# Side-chain changes in a minibinder against a glycosyltransferase

The starting design is a helical minibinder of 68 residues that lies against a mostly helical patch near the C-terminus of its target, an Oxalobacteraceae glycosyltransferase involved in cell wall biosynthesis. All structures and binding changes described here are computational predictions, not observations.

Target sequence: MNPIDPSRPAPLVSVVVPTYNRGHCISACIDSALAQTMGDIEIIIVDDYSSDDTAERVAAYADPRVQYVAQLSNQGGAAARNVGIRRARGEYVAFLDSDDLWLPEKLEKQIAGMRAADCGLSYTWLRCVDDDGNETMLIHPEVEGECYQRMLVSNFIGSFSNLVVRRDLLLLENGLDENFRSCQDWDLLIRLCRRARVHCQREYLVLYLQSVTDKVRISTNPRSVVQGHRRILAKFAAEYAALPAPVRRQAYEVFMALFAHSGSIGDALNMGWKRVGSGAGPMELGRCAHLIARASRRKLGQQLATRRFA

Starting binder sequence: SKKLKRFIEFVFYLLYFFVYQGMSFEEILELIIKFMPDEKLKKYLKKNEKFLRKLYKKFKKKFKKIKK

Predicted complex (target, then binder):
């Protein structure tokens, strides 16, 4: 680990950029961070053992705000972000995925909003685009303020690239839980929302690239998605049990739908039983059973042993 | 009790829709019992297997008449 240069004043914002085999897009990502109207920043690139020209692309930057750290092996996005968090010197930490872009006023507006509303974290809206630049989706939730119960229901924020968080809160929570291969953002957000209020900057200040051909995503792996959601349920079991019954049923419905669509019929059934235990009415139970049965039909052609429904 | 009635209702809906989707009785019963969280309810379902099979056959006959 390279020592911090104490002769340089700490920046206002530390931008943490985890990257892995992103030579084709890392330059645009870094440029968007350097172009921020909030100029008092450091940019910490944490390379998770890339084998392409990622290192060379980053090395081309002479701007002293750009730092590069290479991992000695592939350790995943949570571990890479934690390296960046530990190196961060800013009052705020902002995450930026190496295949996403920020619009110029993102950091300035989010920090101003956080300060005005006394919030510990901020998110903004996402414009999702494909390789041709066509808009594929807009993500524009309006949830803000006291968000803890709502965050237990589902991750409405959607991406690391839209977050700005006070560094002291990240340190109190000891960063990301590296046992998560998916849902690592959701785990962190549940813990942060318990401690602090949330600001929503109601503007599309992040461009999120949805390139199917250029990205291998853990979030598209059904087994990984199922394991992440199981871990959330286990880690926060007491918190889910303490929710008001209507909110708890809503959370279990979200989990049940996710498990069913991912082909995990056993987990979906477990959520159905939890909804029974939380006072679900006949119409809800019918919808649950219908959803589970349709998902089970999709698995009917499986020729594997007795564990094909787990 | 009220909770027990809701549990039985959910089992009824599961059986109905699993039969509609073409699952065998053995597959349905294994799936429901395997993931049943309450041991008393597991024993109850196993004890009433003959009744559940009767319902299965009734639903299967009904859906045979509904041809797409």
């Amino acid at each position: 680990m390279n020592p911090i240069d104490p002769s340089r004043p700490a920046p206002l914002v530390s931008v943490v950029v985890p990257t892995y085999n992103r030579g084709h897009c890392i330059s645009a990502c870094i440029d968007s961070a350097l172009a921020q109207t909030m100029g008092d920043i450091e940019i910490i690139i944490v390379d998770d053992y890339s084998s392409d020209d990622t290192a060379e692309r980053v090395a081309a930057y002479a701007d002293p705000r750009v730092q590069y750290v290479a991992q000695l092996s592939n350790q995943g996005g949570a571990a890479a972000r934690n390296v960046g968090i530990r190196r961060a010197r800013g009052e705020y930490v902002a995450f930026l995925d190496s295949d996403d872009l920020w619009l110029p006023e993102k950091l300035e507006k989010q920090i101003a909003g956080m300060r005005a509303a006394d919030c510990g974290l901020s998110y903004t809206w996402l414009r999702c685009v494909d390789d041709d630049g066509n808009e594929t989706m807009l993500i524009h939730p309006e949830v803000e303020g006291e968000c803890y119960q709502r965050m237990l229901v589902s991750n409405f924020i959607g991406s690391f690239s839209n977050l700005v968080v006070r560094r002291d809160l990240l340190l109190l929570e000891n960063g990301l839980d590296e046992n998560f291969r998916s849902c690592q953002d959701w785990d962190l957000l549940i813990r942060l929302c318990r401690r602090a209020r949330v600001h929503c900057q109601r503007e599309y200040l992040v461009l999120y690239l949805q390139s199917v051909t250029d990205k291998v995503r853990i979030s598209t792996n059904p087994r990984s998605v199922v394991q992440g959601h199981r871990r959330i349920l286990a880690k926060f079991a007491a918190e889910y049990a303490a929710l008001p019954a209507p909110v708890r049923r809503q959370a279990y419905e979200v989990f049940m739908a996710l498990f069913a669509h991912s082909g995990s019929i056993g987990d979906a059934l477990n959520m159905g039983w939890k909804r029974v235990g939380s006072g679900a009415g006949p119409m809800e139970l019918g919808r649950c059973a219908h959803l589970i049965a349709r998902a089970s039909r999709r698995k009917l052609g499986q020729q594997l042993a007795t564990r094909r429904f787990a | 009790s009220k909770k027990l009635k809701r549990f039985i209702e959910f089992v009824f809906y599961l059986l109905y829709f699993f039969v509609y989707q073409g699952m065998s009785f053995e597959e349905i019963l294994e799936l429901i019992i395997k993931f049943m969280p309450d041991e008393k309810l597991k024993k109850y379902l196993k004890k009433n297997e003959k009744f559940l099979r009767k319902l299965y056959k009734k639903f299967k006959k009904k859906f045979k008449k509904i041809k797409k």

The binder's first helix supplies most of the contacts. Its F10 sits among target residues G272, W273, V276, L285, C288 and A289, while F7, V11 and L14 also meet W273. Further along, binder residues Y13, F17, F18 and Q21 follow the target helix from L285 to R297. Near the start of the chain, the binder's R6 hydrogen-bonds to the backbone of target G279 and A280. Its F35, in the second helix, lies against target G266 and L269, and the loop residues M36 and P37 rest on W273.

Each variant changes one binder residue and is compared with the incumbent, the best design so far, which at first is the starting design.

## Variant 1

What does P37G do in the loop after the second helix?

Result: The variant scores below the incumbent and is dropped. Proline rests against target W273, whereas glycine only grazes it, and a backbone hydrogen bond between binder F35 and W273 disappears. Proline probably offers both a nonpolar surface and the stiffness that holds this stretch in place.

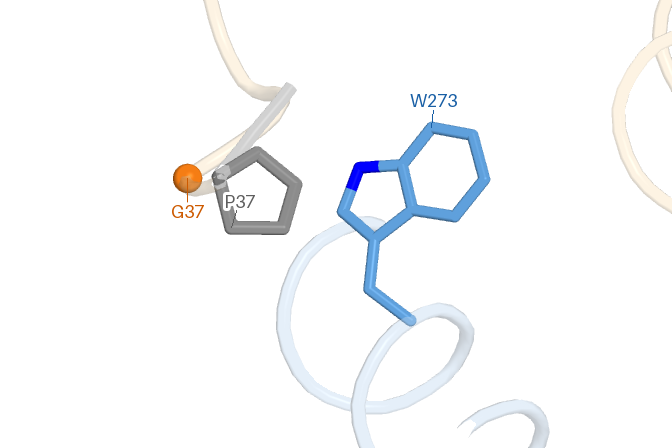
P37G beside target W273, with the old side chain in gray, the new one in orange and target residues in blue. These views use one predicted model apiece and draw its polar contacts as dashes; the description keeps to bonds found in a majority of the models.

## Variant 2

How does Y13V, in the first helix, compare?

Result: It comes out about level in the prediction, so the incumbent stays. Tyrosine lies against target L285 and G286, while the smaller valine meets A289 instead. One nonpolar contact appears to substitute for the other, suggesting that this position does not need a ring.

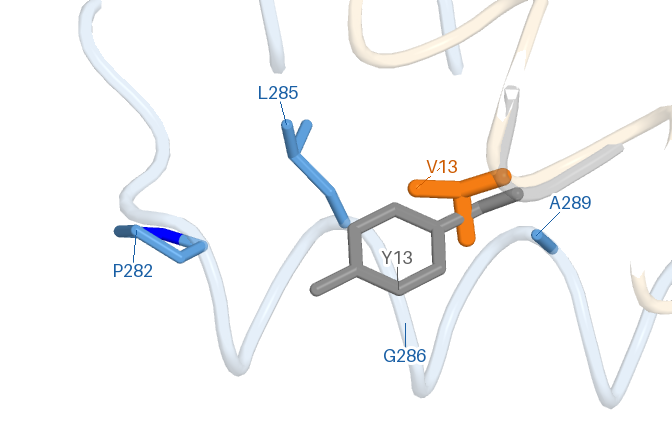
Y13V with target P282, L285, G286 and A289.

## Variant 3

What follows from F18R, further along the same helix?

Result: This variant is expected to be a much weaker binder and is discarded. Phenylalanine covers target I292 and A293; with arginine, the binder has no reliable placement to inspect. A charged group is probably a poor match for that nonpolar surface, and the target's nearby R297 may repel it.

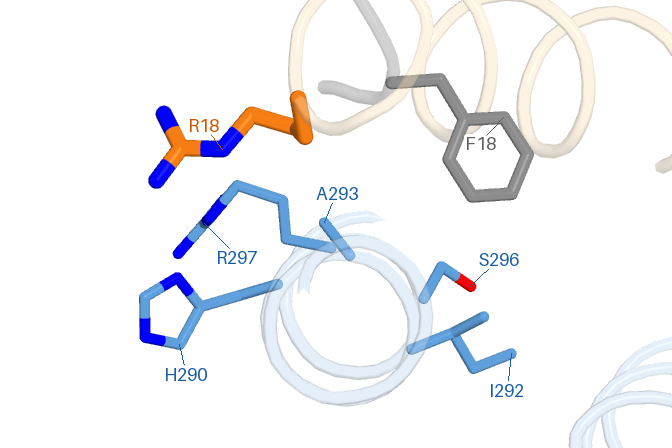
F18R with target H290, I292, A293, S296 and R297.

## Variant 4

What is the effect of M36A, in the loop after the second helix?

Result: The predicted effect is positive, and M36A is carried forward. Alanine keeps only a faint touch on target W273, where methionine had a firm one. However, binder I32 and L41 now reach that tryptophan, and binder M23 reaches target R297. Removing a long side chain may let its neighbours settle closer to the target.

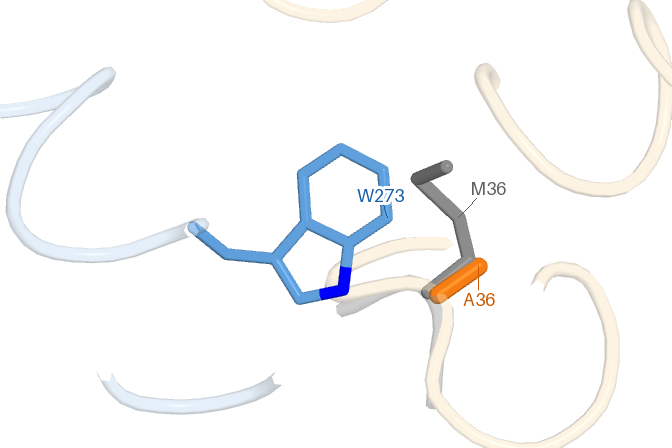
M36A next to target W273.

## Variant 5

How does the design fare with F17K in the first helix?

Result: It falls far behind in the prediction, and F17 stays. The phenylalanine ring lies across target G286, A289 and H290, but the lysine variant cannot be placed with confidence. Glycine and alanine leave a shallow surface that a flat ring can cover. Lysine probably covers it poorly, while bringing positive charge to an arginine-rich helix.

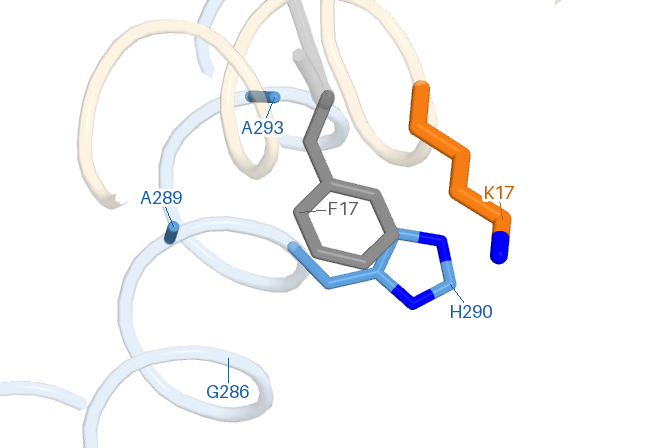
F17K laid onto the earlier design's pose, with target G286, A289, H290 and A293.

## Variant 6

What happens with Y20L, near the end of the first helix?

Result: The variant scores far below the incumbent and is not kept. Tyrosine only brushes target H290, and leucine makes no lasting contact. Elsewhere, the binder's L14 loses target W273, its Q21 loses R294, and its M23 trades S296 for L300. The tyrosine's own contact hardly explains so large a drop; it may help position the surrounding residues.

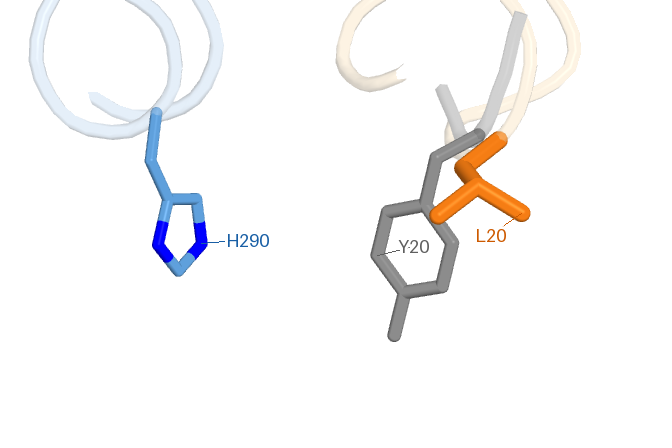
Y20L near target H290.

## Variant 7

Where does F10V, in the first helix, leave the design?

Result: The predicted effect is strongly negative, so F10 is retained. Its ring fills a pocket lined by target G272, W273, V276, L285, C288 and A289, and with valine no dependable pose emerges. Valine is also nonpolar, but it is probably too short to fill the space and is less favorable in a helix.

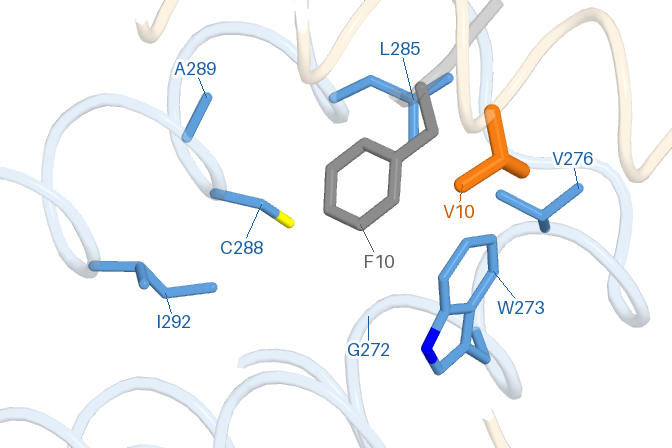
F10V among target G272, W273, V276, L285, C288, A289 and I292.

## Variant 8

What does F17E do in the first helix?

Result: The variant is expected to be a weaker binder, and the incumbent stands. Glutamate keeps the ring's contacts with target A289 and H290 and hydrogen-bonds to the histidine, but gives up G286. Binder Q21 gains a backbone hydrogen bond with target R297, while binder F18 loses S296 and M23 loses R297. The new polar bonds apparently cannot repay the lost packing. The drop is smaller than with lysine, perhaps because negative charge better suits this basic helix.

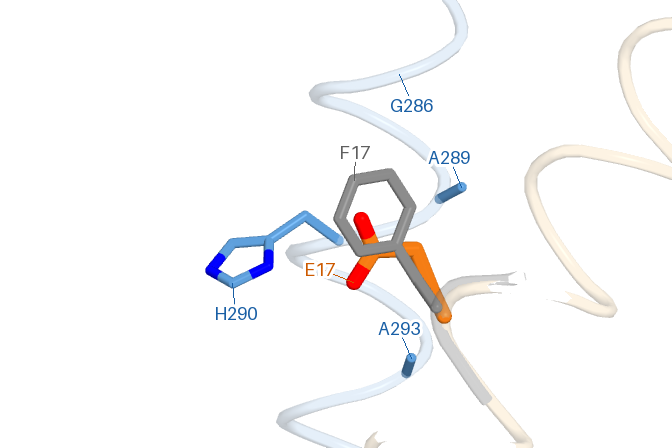
F17E with target G286, A289, H290 and A293.

## Variant 9

How does E27R, in the second helix, turn out?

Result: It comes out far behind in the prediction and is set aside. Glutamate has only a glancing contact with target L300, and arginine has no consistent one. The binder shifts, separating its M23 from target R297 and its L31 from L269. Reversing the charge may disturb the binder's fold or its attraction to the basic target surface, though the contacts do not establish either cause.

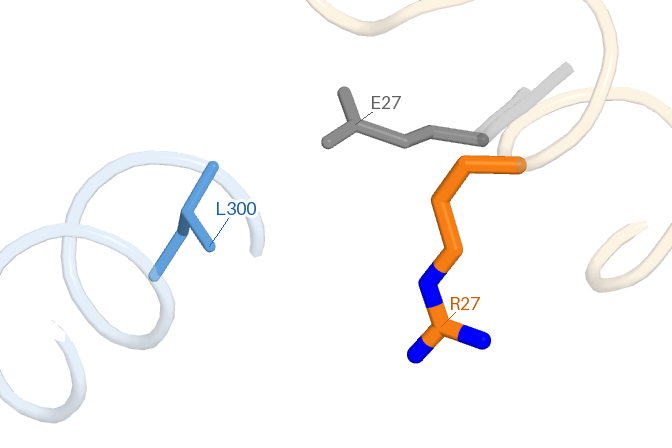
E27R near target L300.

## Variant 10

What comes of Q21E, at the end of the first helix?

Result: The predicted effect is neutral, and Q21 remains. Glutamate meets the same target residues as glutamine, A293, R294 and R297, while binder M23 loses touch with R297. An acid beside two arginines looks attractive, but no salt bridge appears. The similar shape of the two side chains may matter more than their charge.

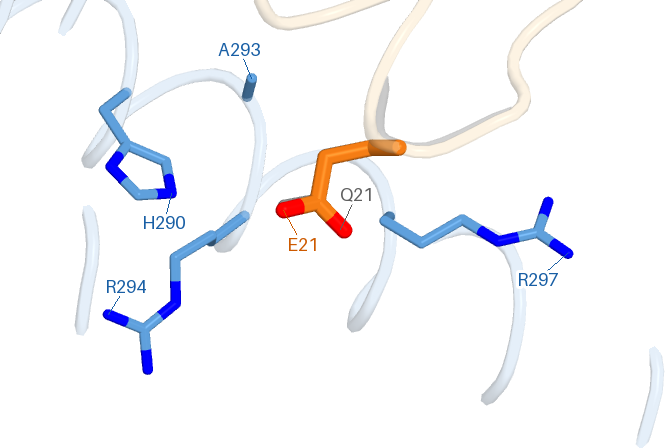
Q21E with target H290, A293, R294 and R297.

## Variant 11

What does K3L do near the binder's N-terminus?

Result: The variant scores above the incumbent and replaces it, adding K3L to M36A. Lysine has no persistent target contact, and leucine just reaches target G277. Meanwhile, binder M23 loosens from S296 and R297. So faint a new contact explains little; removing a positive charge or stabilizing the helix may contribute.

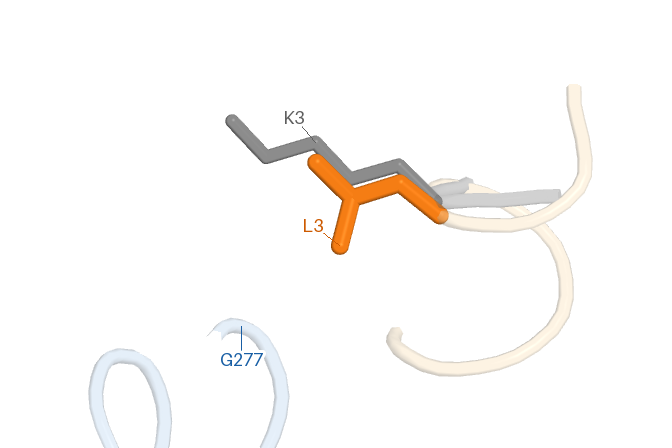
K3L beside target G277.

## Variant 12

How does M23F fare in the loop between the first two helices?

Result: It is expected to be a stronger binder, and M23F joins the retained changes. In the incumbent, methionine merely skims target S296. Phenylalanine lies against S296, R297 and L300, although binder L14 loses contact with I292. The rigid ring probably covers the leucine and the nonpolar stem of the arginine more steadily than flexible methionine, whose contacts come and go between variants.

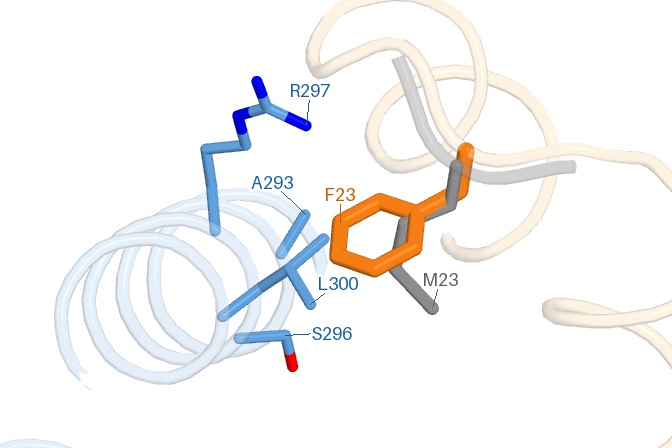
M23F with target A293, S296, R297 and L300.

## Variant 13

What is the outcome of F17Y in the first helix?

Result: The variant scores about the same as the incumbent and is not adopted. Tyrosine preserves the ring's contacts with target G286, A289 and H290, and binder Q21 gains a backbone hydrogen bond with R297. Alongside the lysine and glutamate variants, this suggests that the aromatic ring is what counts, with the hydroxyl tolerated but adding no clear benefit.

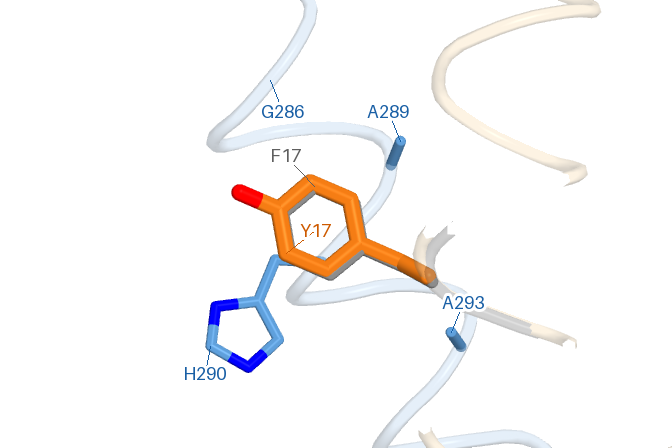
F17Y with target G286, A289, H290 and A293.

## Variant 14

How does L3M compare, near the N-terminus?

Result: Predicted binding is essentially unchanged, so L3 stays. Methionine sits more fully against target G277 than leucine does, without any clear gain. Both residues are uncharged and favor helices, which may matter more here than the extent of the contact.

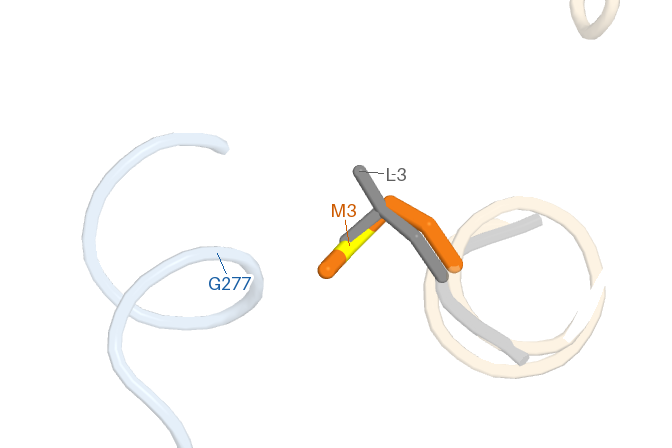
L3M beside target G277.

## Variant 15

What does F7H do in the first helix?

Result: The two designs come out roughly even in the prediction, and F7 is kept. Histidine lies against target W273 and V276 just as phenylalanine does. A smaller, more polar ring seems able to supply the flat surface used here.

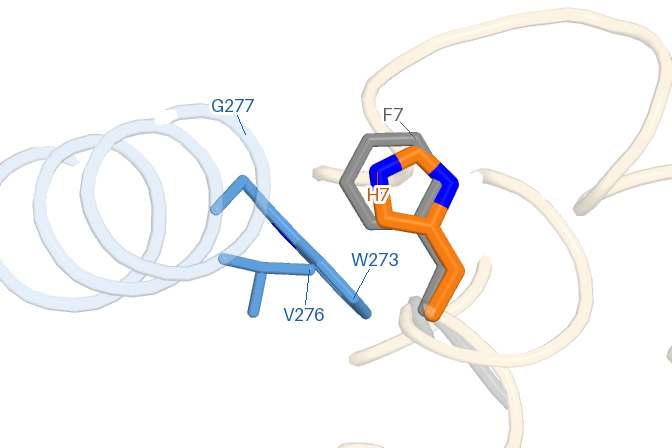
F7H with target W273, V276 and G277.

## What this target wants from a binder

The best design carries K3L+M23F+M36A. It scores far above the starting design, and its interface is predicted with confidence.

Final binder sequence: SKLLKRFIEFVFYLLYFFVYQGFSFEEILELIIKFAPDEKLKKYLKKNEKFLRKLYKKFKKKFKKIKK

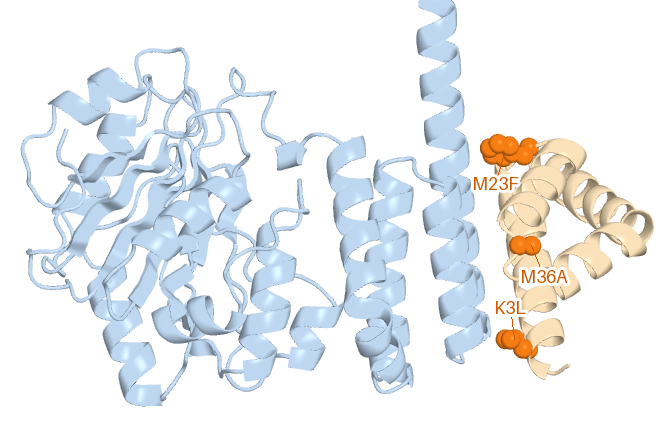
The whole final complex, with the target in pale blue, the binder in pale orange and the side chains that differ from the start as orange spheres.

The predictions favor a row of large aromatic side chains on the binder: F10 in the pocket beside target W273, phenylalanine or tyrosine at position 17 over G286 to H290, F18 on I292 and A293, and F23 against S296, R297 and L300.

Around target W273, they favor proline at binder position 37 and a small residue at 36, with binder I32 and L41 closing in on the tryptophan. Binder V11, L14, L31 and F35 add nonpolar contacts, though their importance is untested. Position 3 does better with leucine, or comparably methionine, than with lysine. There is latitude at position 7 for histidine, at 13 for valine and at 21 for glutamate.

The predictions argue against shrinking F10, putting charge at position 17, placing arginine at 18 or 27, and using glycine at 37. They also favor keeping Y20, which, like E27, hardly touches the target yet proves costly to replace in the one substitution tried.